Edits to a minibinder against an ArsR family transcriptional regulator

The target was an ArsR family transcriptional regulator from the Bacteroidota/Chlorobiota group, or possibly one domain of it: MAETETITRNQKKIARYARAMAHPVRVYVLELLSRQNCCYSGDLSEHLPVAKSTLSQHLKELKEAGLIQGEIEAPRIRYCLNRENWKEAQELLKHFLSI

The starting design was a minibinder of 94 residues: SVTLKELARRVRKFHADAFDWAINGPTLKGLDKLEKRLRALEKDYEELKGSDDKKLVKKIGRTLRNIKIYFKLQRKELEKEEKEAKKKGIHNNN

The two are predicted to dock like this:
Amino acid sequence: MAETETITRNQKKIARYARAMAHPVRVYVLELLSRQNCCYSGDLSEHLPVAKSTLSQHLKELKEAGLIQGEIEAPRIRYCLNRENWKEAQELLKHFLSI
Amino acid sequence: SVTLKELARRVRKFHADAFDWAINGPTLKGLDKLEKRLRALEKDYEELKGSDDKKLVKKIGRTLRNIKIYFKLQRKELEKEEKEAKKKGIHNNN
Repeated sequence: MAETETITRNQKKIARYARAMAHPVRVYVLELLSRQNCCYSGDLSEHLPVAKSTLSQHLKELKEAGLIQGEIEAPRIRYCLNRENWKEAQELLKHFLSI
Repeated sequence: SVTLKELARRVRKFHADAFDWAINGPTLKGLDKLEKRLRALEKDYEELKGSDDKKLVKKIGRTLRNIKIYFKLQRKELEKEEKEAKKKGIHNNN
């Protein structure tokens, strides 16, 4: 079963999380969201010197990696850190970087 | 027949799809497709809202109501933008 796979599930997750973090805008967003105890409902573009379309693309990258999720709270949308996956990323990367 | 837990799973996926539409250049065509899915979920919700798990029923109902309100607001905005673009295009021929 697992012995026949060269690249492990954890190696794939580490790569996915690392690729998502490989941009300073995405690092900033993750840090901002990690300091919140609840979902963020402010205007992220006020914190970053990028066009709104560029920010939207970064948020898509983080969402596709599973590090953030969104909520529709009419009339606004809110951005939330995926706490379970964030903890997993912390544990996997910490362990990997300690070998 | 749909269970409440299965409806909850479908509503969570629908919410994620609606969110993706909202942040990735929302269109009226995309909204039409999402509103059709919303109506189907609302129909199933009406059949299941008497279920014993009152917390889950309330959570599903709140989610669907918030998305419905958001879609109505977005439709008005998208239609306004379409009308304004049409006016500017006509102006260039004068």

The site comprised a target helix bearing Ser56, Leu59, Lys60 and Lys63, and two strands running from Ile68 to Tyr79, joined by a loop at Ala74 and Pro75. From the binder's first helix, His15 lay against target Glu71 and hydrogen bonded to the backbone of Ile72, while Phe19 rested on target Lys63, Gly70, Ile77 and Tyr79. Binder Asp20 and Ile23 met the target helix. From the binder's third helix, Asn66, Ile67, Ile69, Tyr70 and Leu73 covered the target's loop and the nearby Ile72 and Ile77.

All structures and effects described here were predicted by computation, and none was measured. Each trial was compared with the current lead, initially the starting design.

The first trial, F19W in the first helix, ranked far lower than the start. Phenylalanine had bridged the target's helix and strands, whereas the tryptophan variant could not be placed on the target with confidence. The larger ring may have been hard to accommodate in this design, but there were no reliable contacts to show why.

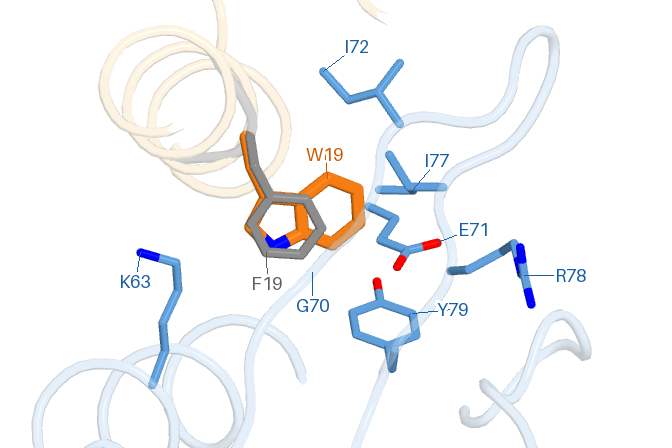
F19W laid onto the earlier design's pose, with the old side chain in gray, the new one in orange and target residues, including Lys63, Ile77 and Tyr79, in blue. Only one of the repeated predictions is pictured each time, with dashes for its possible hydrogen bonds; the description keeps to bonds found in a majority of the models.

Together, F19S and I67F were predicted to weaken binding greatly, and no dependable complex emerged. Serine removed the ring at position 19, while phenylalanine added bulk where binder Ile67 had touched target Ile72. Either edit could have been responsible.

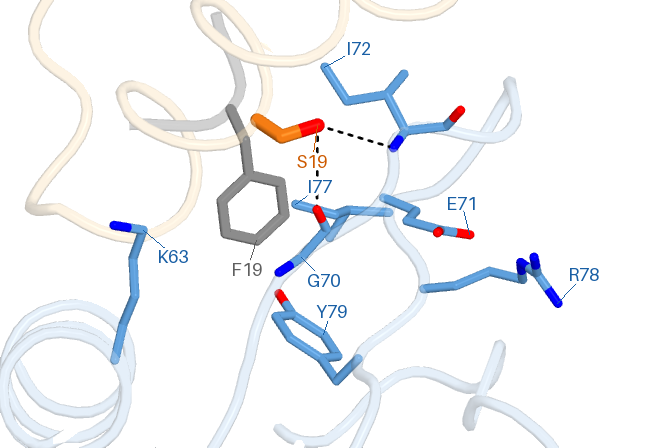
F19S beside target Lys63, Gly70, Ile77 and Tyr79.

I23L, in the first helix, left the ranking about the same and was not kept. Ile23 had made a backbone hydrogen bond to target Ser56; leucine instead lay against target Leu59 and Lys60. The two similarly sized aliphatic residues apparently offered contacts of comparable value.

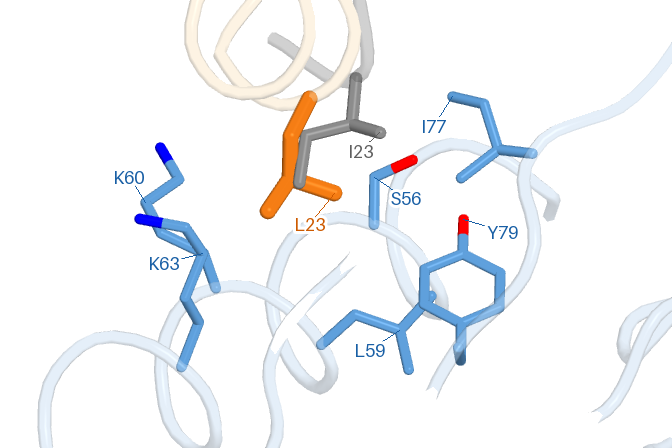
I23L near target Ser56, Leu59 and Lys60.

The pair F19H and N66M was computed to be strongly unfavorable. Histidine put a smaller, more polar ring at position 19, and methionine replaced the third-helix asparagine that had hydrogen bonded to the backbone of target Ala74. The variant's placement was uncertain, and the two effects could not be separated.

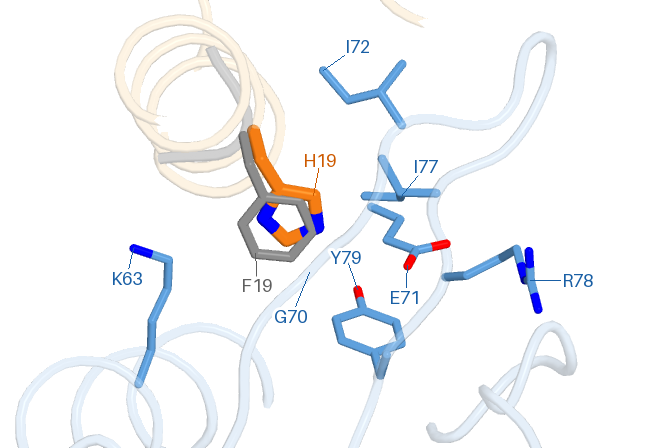
F19H laid onto the earlier design's pose, with target Lys63, Gly70, Ile77 and Tyr79.

F19Q alone ranked lower than the current lead and gave no reliable binding geometry. A flexible, polar amide was probably a poor substitute for the flat face that had covered target Gly70, Ile77 and Tyr79.

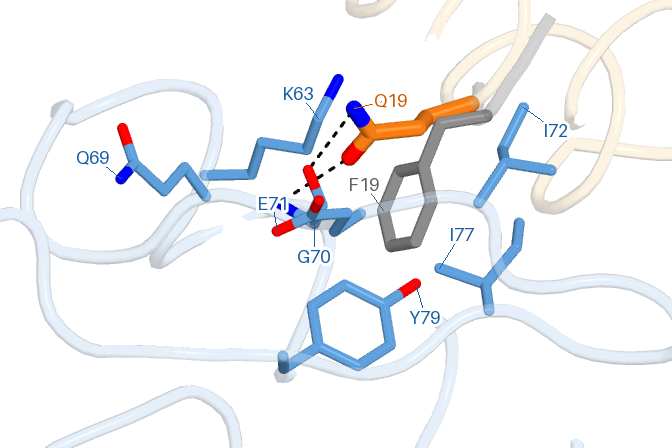
F19Q among target Lys63, Gly70, Ile77 and Tyr79.

With N24E and N66H, the binder was predicted to bind more tightly, and this variant became the current lead. Asn24, in the loop after the first helix, had only grazed target Ser56 and Lys60. Glutamate lay against Lys60 and formed a salt bridge with Lys63, although it also approached the like charge of target Glu64. Binder His66 retained the hydrogen bond to the backbone of target Ala74 and added packing against Glu73. Both the charge pairing and the added ring could have helped, but neither was tested alone.

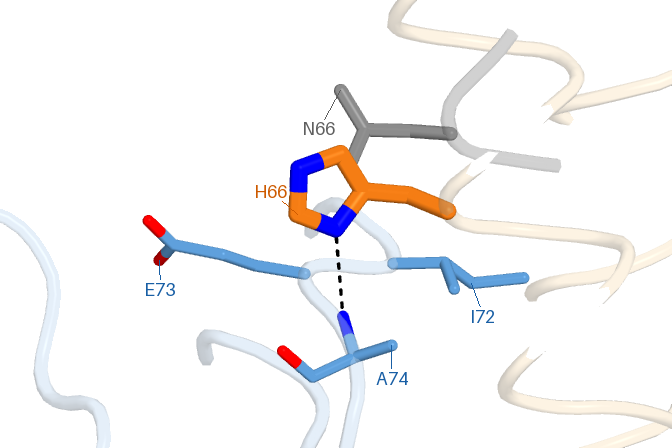
N66H with target Ile72, Glu73 and Ala74.

A18I was expected to hurt binding severely. Ala18, in the first helix, had made only glancing contact with target Ile72, and the variant had no well-defined position on the target. A branched side chain may have needed more room than this spot allowed.

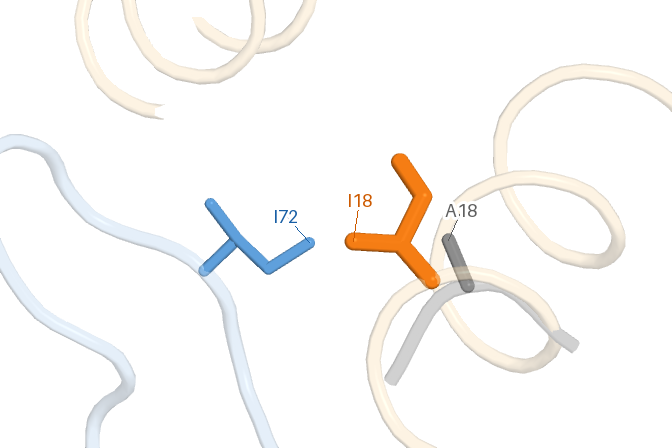
A18I next to target Ile72.

Y70M, in the third helix, ranked far below the current lead. Tyrosine had spread across target Ile72, Pro75, Arg76 and Ile77, and with methionine the complex could not be modelled confidently. This suggested that a flexible chain could not replace a broad, rigid ring on this largely nonpolar patch.

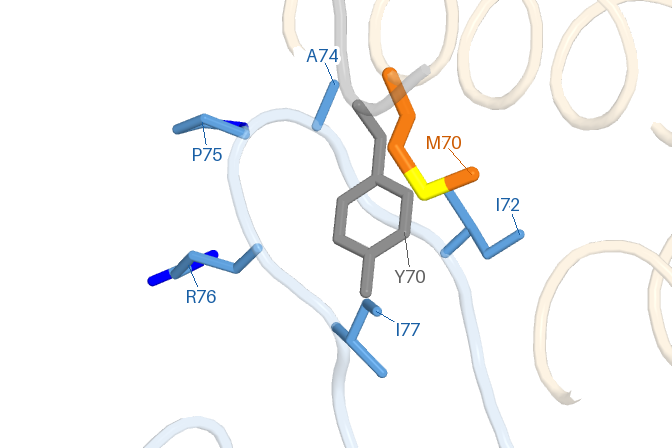
Y70M facing target Ile72, Pro75, Arg76 and Ile77.

F19D was predicted to weaken binding. In the current lead, Phe19 touched target Lys63, Gln69, Gly70 and Ile77; the aspartate variant yielded no trustworthy arrangement. Despite the nearby lysine, a short, charged side chain presumably could not make up for the lost aromatic surface.

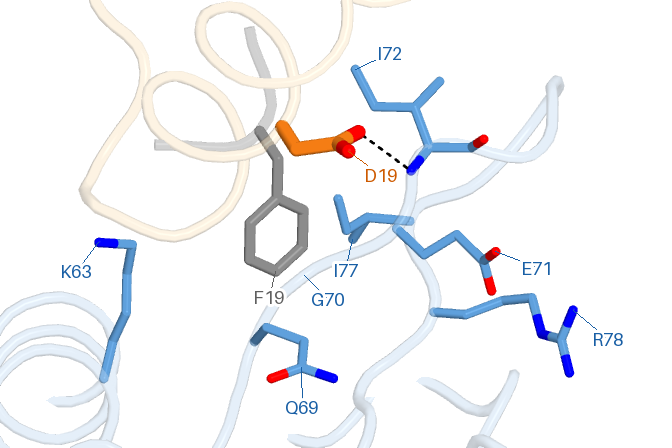
F19D with target Lys63, Gln69, Gly70 and Ile77.

Combining I23W with I69Y was computed to be highly unfavorable. The two isoleucines had rested on target Lys63 and Ala74, respectively, and the variant's position was unresolved. A bulky aromatic residue at either location may have crowded the interface.

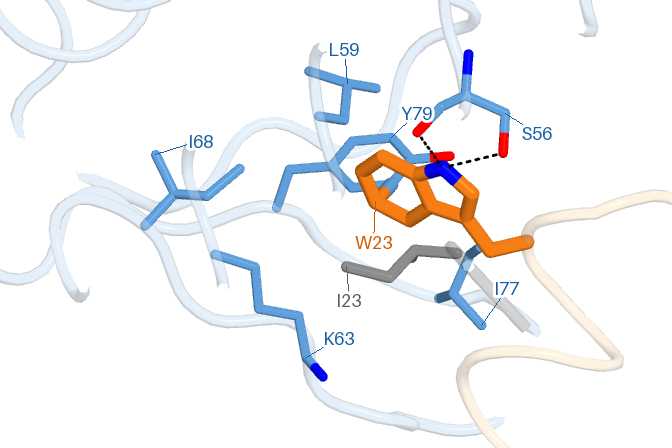
I23W near target Ser56, Leu59, Lys63 and Tyr79.

Y70F made little difference to predicted binding, so tyrosine stayed. Phenylalanine preserved the packing against target Ile72 and Ile77 but gave up Pro75 and Arg76. Set beside the methionine result, this implied that the aromatic ring mattered more than its hydroxyl group.

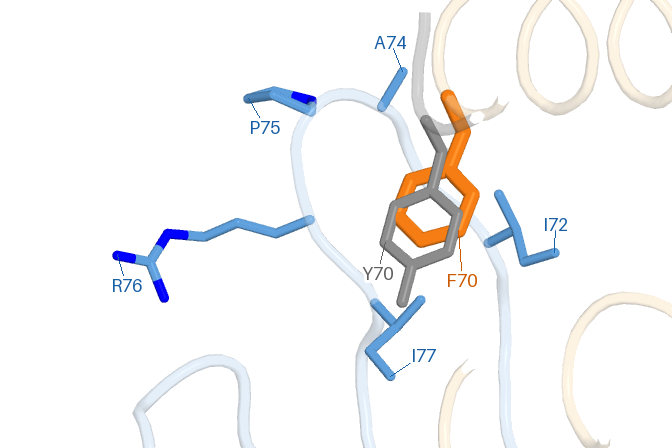
Y70F beside target Ile72, Pro75, Arg76 and Ile77.

D20S, in the first helix, was predicted to strengthen binding and was carried forward. Aspartate had formed a salt bridge with target Lys63; serine hydrogen bonded to the same lysine and remained packed against it. Because binder Glu24 had brought another partner for Lys63, a second carboxylate may have been redundant, and a small neutral residue may have eased repulsion within the binder.

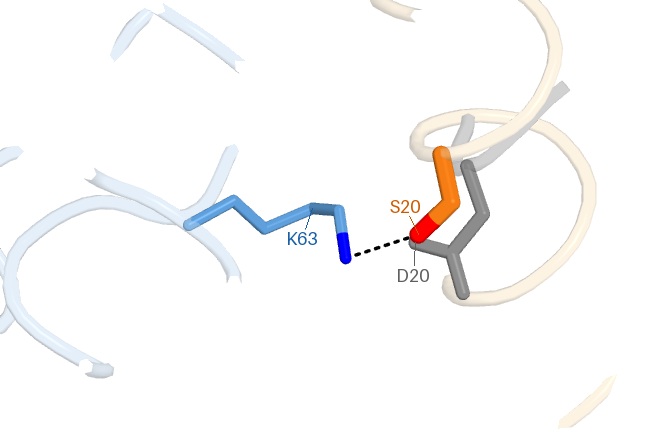
D20S and target Lys63.

The third-helix edits I69V and L73S together ranked lower than the current lead. Valine still reached target Ala74, as isoleucine had, but serine lost the contact that leucine had made with target Pro75. Uncovering the nonpolar proline ring was a plausible cause, although no variant isolated it.

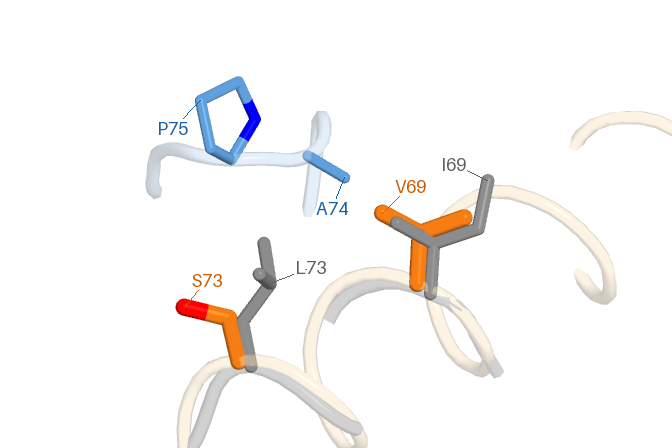
I69V and L73S opposite target Ala74 and Pro75.

F19W, now made in a design carrying Ser20, Glu24 and His66, ranked higher and became part of the current lead. Phenylalanine had by then been touching target Lys63, Gln69 and Gly70. Tryptophan kept these, extended to Ile68, Glu71 and Tyr79, and hydrogen bonded to the backbone of target Arg78. Its indole offers a wider face and an NH donor, both suited to lying across strands.

The same edit had ranked far lower in the first trial, so its effect depended on the intervening edits. The changes around target Lys63 may have let the larger ring settle, but which edit enabled it was not established.

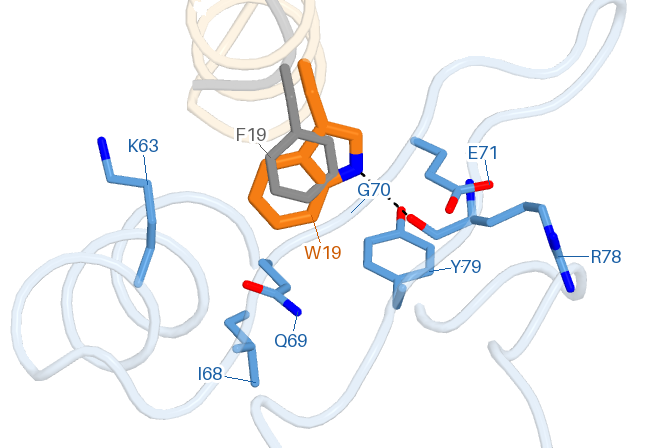
F19W with target Lys63, Ile68, Gln69, Gly70, Glu71, Arg78 and Tyr79.

With E82A, the binder was predicted to bind much more weakly. Neither glutamate nor alanine at this third-helix position touched the target consistently, so the contacts did not explain the result.

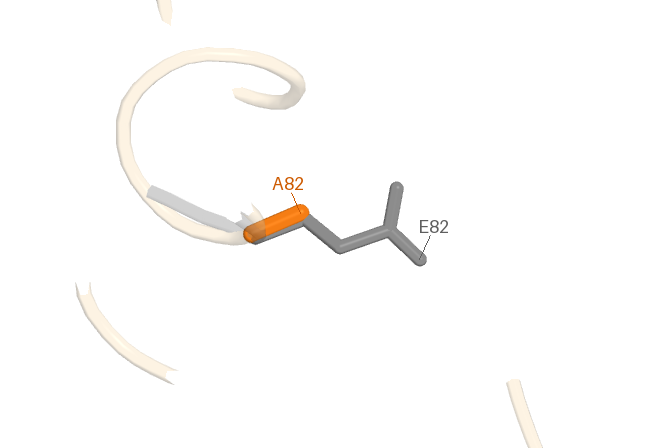
E82A, with the old binder laid onto the new pose and no target residue close enough to draw.

N92P ranked about level with the current lead and was not adopted. The position had no persistent target contact before or after. Proline usually disrupts a helix, but so near the end of the chain it probably had little to disturb.

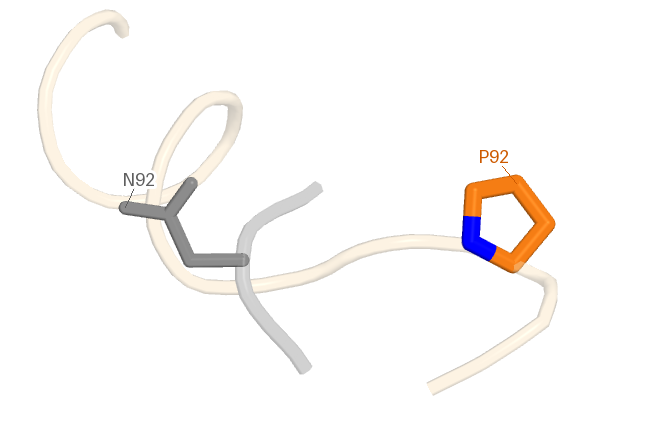
N92P, with the old binder laid onto the new pose and no target residue within drawing range.

S20W with G25L was expected to hurt binding considerably. Trp20 reached target Lys60 as well as Lys63, while Leu25, in the loop, lacked even glycine's faint contact with target Ser56. Elsewhere, binder Trp19 lost its packing against target Lys63 and Ile68, and binder Ala22 parted from target Ile77. Added bulk at one or both positions appeared to have displaced more valuable contacts.

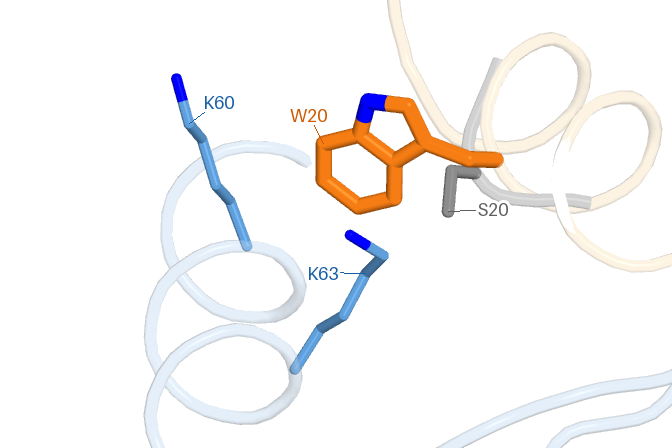
S20W alongside target Lys60 and Lys63.

E84A was computed to be roughly neutral, and the current lead was retained. Neither residue at this third-helix position engaged the target steadily. The same substitution had been costly at position 82, so a lack of contacts was an unreliable guide to tolerance.

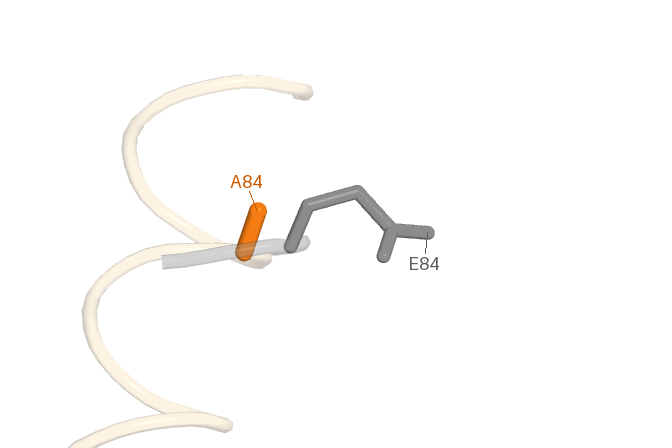
E84A, with no target residue near enough to be shown.

W19Y was predicted to weaken binding sharply. Tyrosine kept the hydrogen bond to the backbone of target Arg78, added one to that of Gln69 and touched Ile77, but no longer reached Ile68 or Tyr79. Binder Ile23 gained contact with target Lys63, while binder His15 lost its packing against target Ile72. The added hydrogen bond apparently did not compensate for the smaller ring and the altered fit around it.

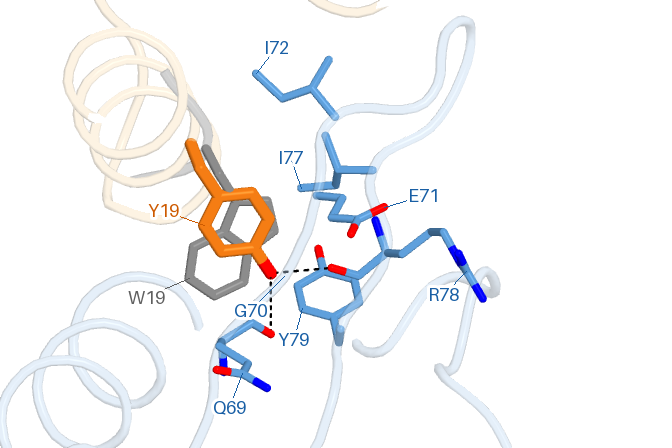
W19Y among target Gln69, Gly70, Ile77, Arg78 and Tyr79.

The best design overall carried F19W, D20S, N24E and N66H, ranked far higher than the start and had a confidently predicted interface. Its sequence was: SVTLKELARRVRKFHADAWSWAIEGPTLKGLDKLEKRLRALEKDYEELKGSDDKKLVKKIGRTLRHIKIYFKLQRKELEKEEKEAKKKGIHNNN

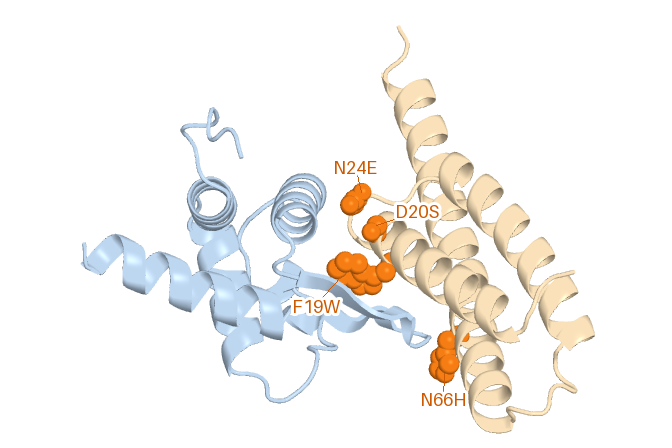
The whole final complex, with the target in pale blue, the binder in pale orange and the side chains that differ from the start as orange spheres.

Overall, the predictions favored a binder with a large aromatic residue at position 19, spanning target Lys63 and the strands. Tryptophan ranked best once Ser20, Glu24 and His66 were present, though phenylalanine was preferred in the starting design. Around target Lys60 and Lys63, the favored combination was a small polar residue at binder position 20 and glutamate at 24, with isoleucine or leucine at 23. Binder His15 and His66 supplied hydrogen bonds to the target backbone, and binder Arg62 paired with target Glu73, although their individual contributions were not tested. Target Ile72 and Ile77 were best covered by tyrosine or phenylalanine at binder position 70, flanked by aliphatic residues at 67, 69 and 73 that met target Ile72, Ala74 and Pro75.

The predictions disfavored small or polar replacements at binder position 19, tyrosine in place of its tryptophan, methionine at 70, isoleucine at 18 and, for unexplained reasons, alanine at 82. They also disfavored paired edits that added bulk at 20 and 25 or at 23 and 69, or that shortened the nonpolar side chains at 69 and 73 over the target's loop.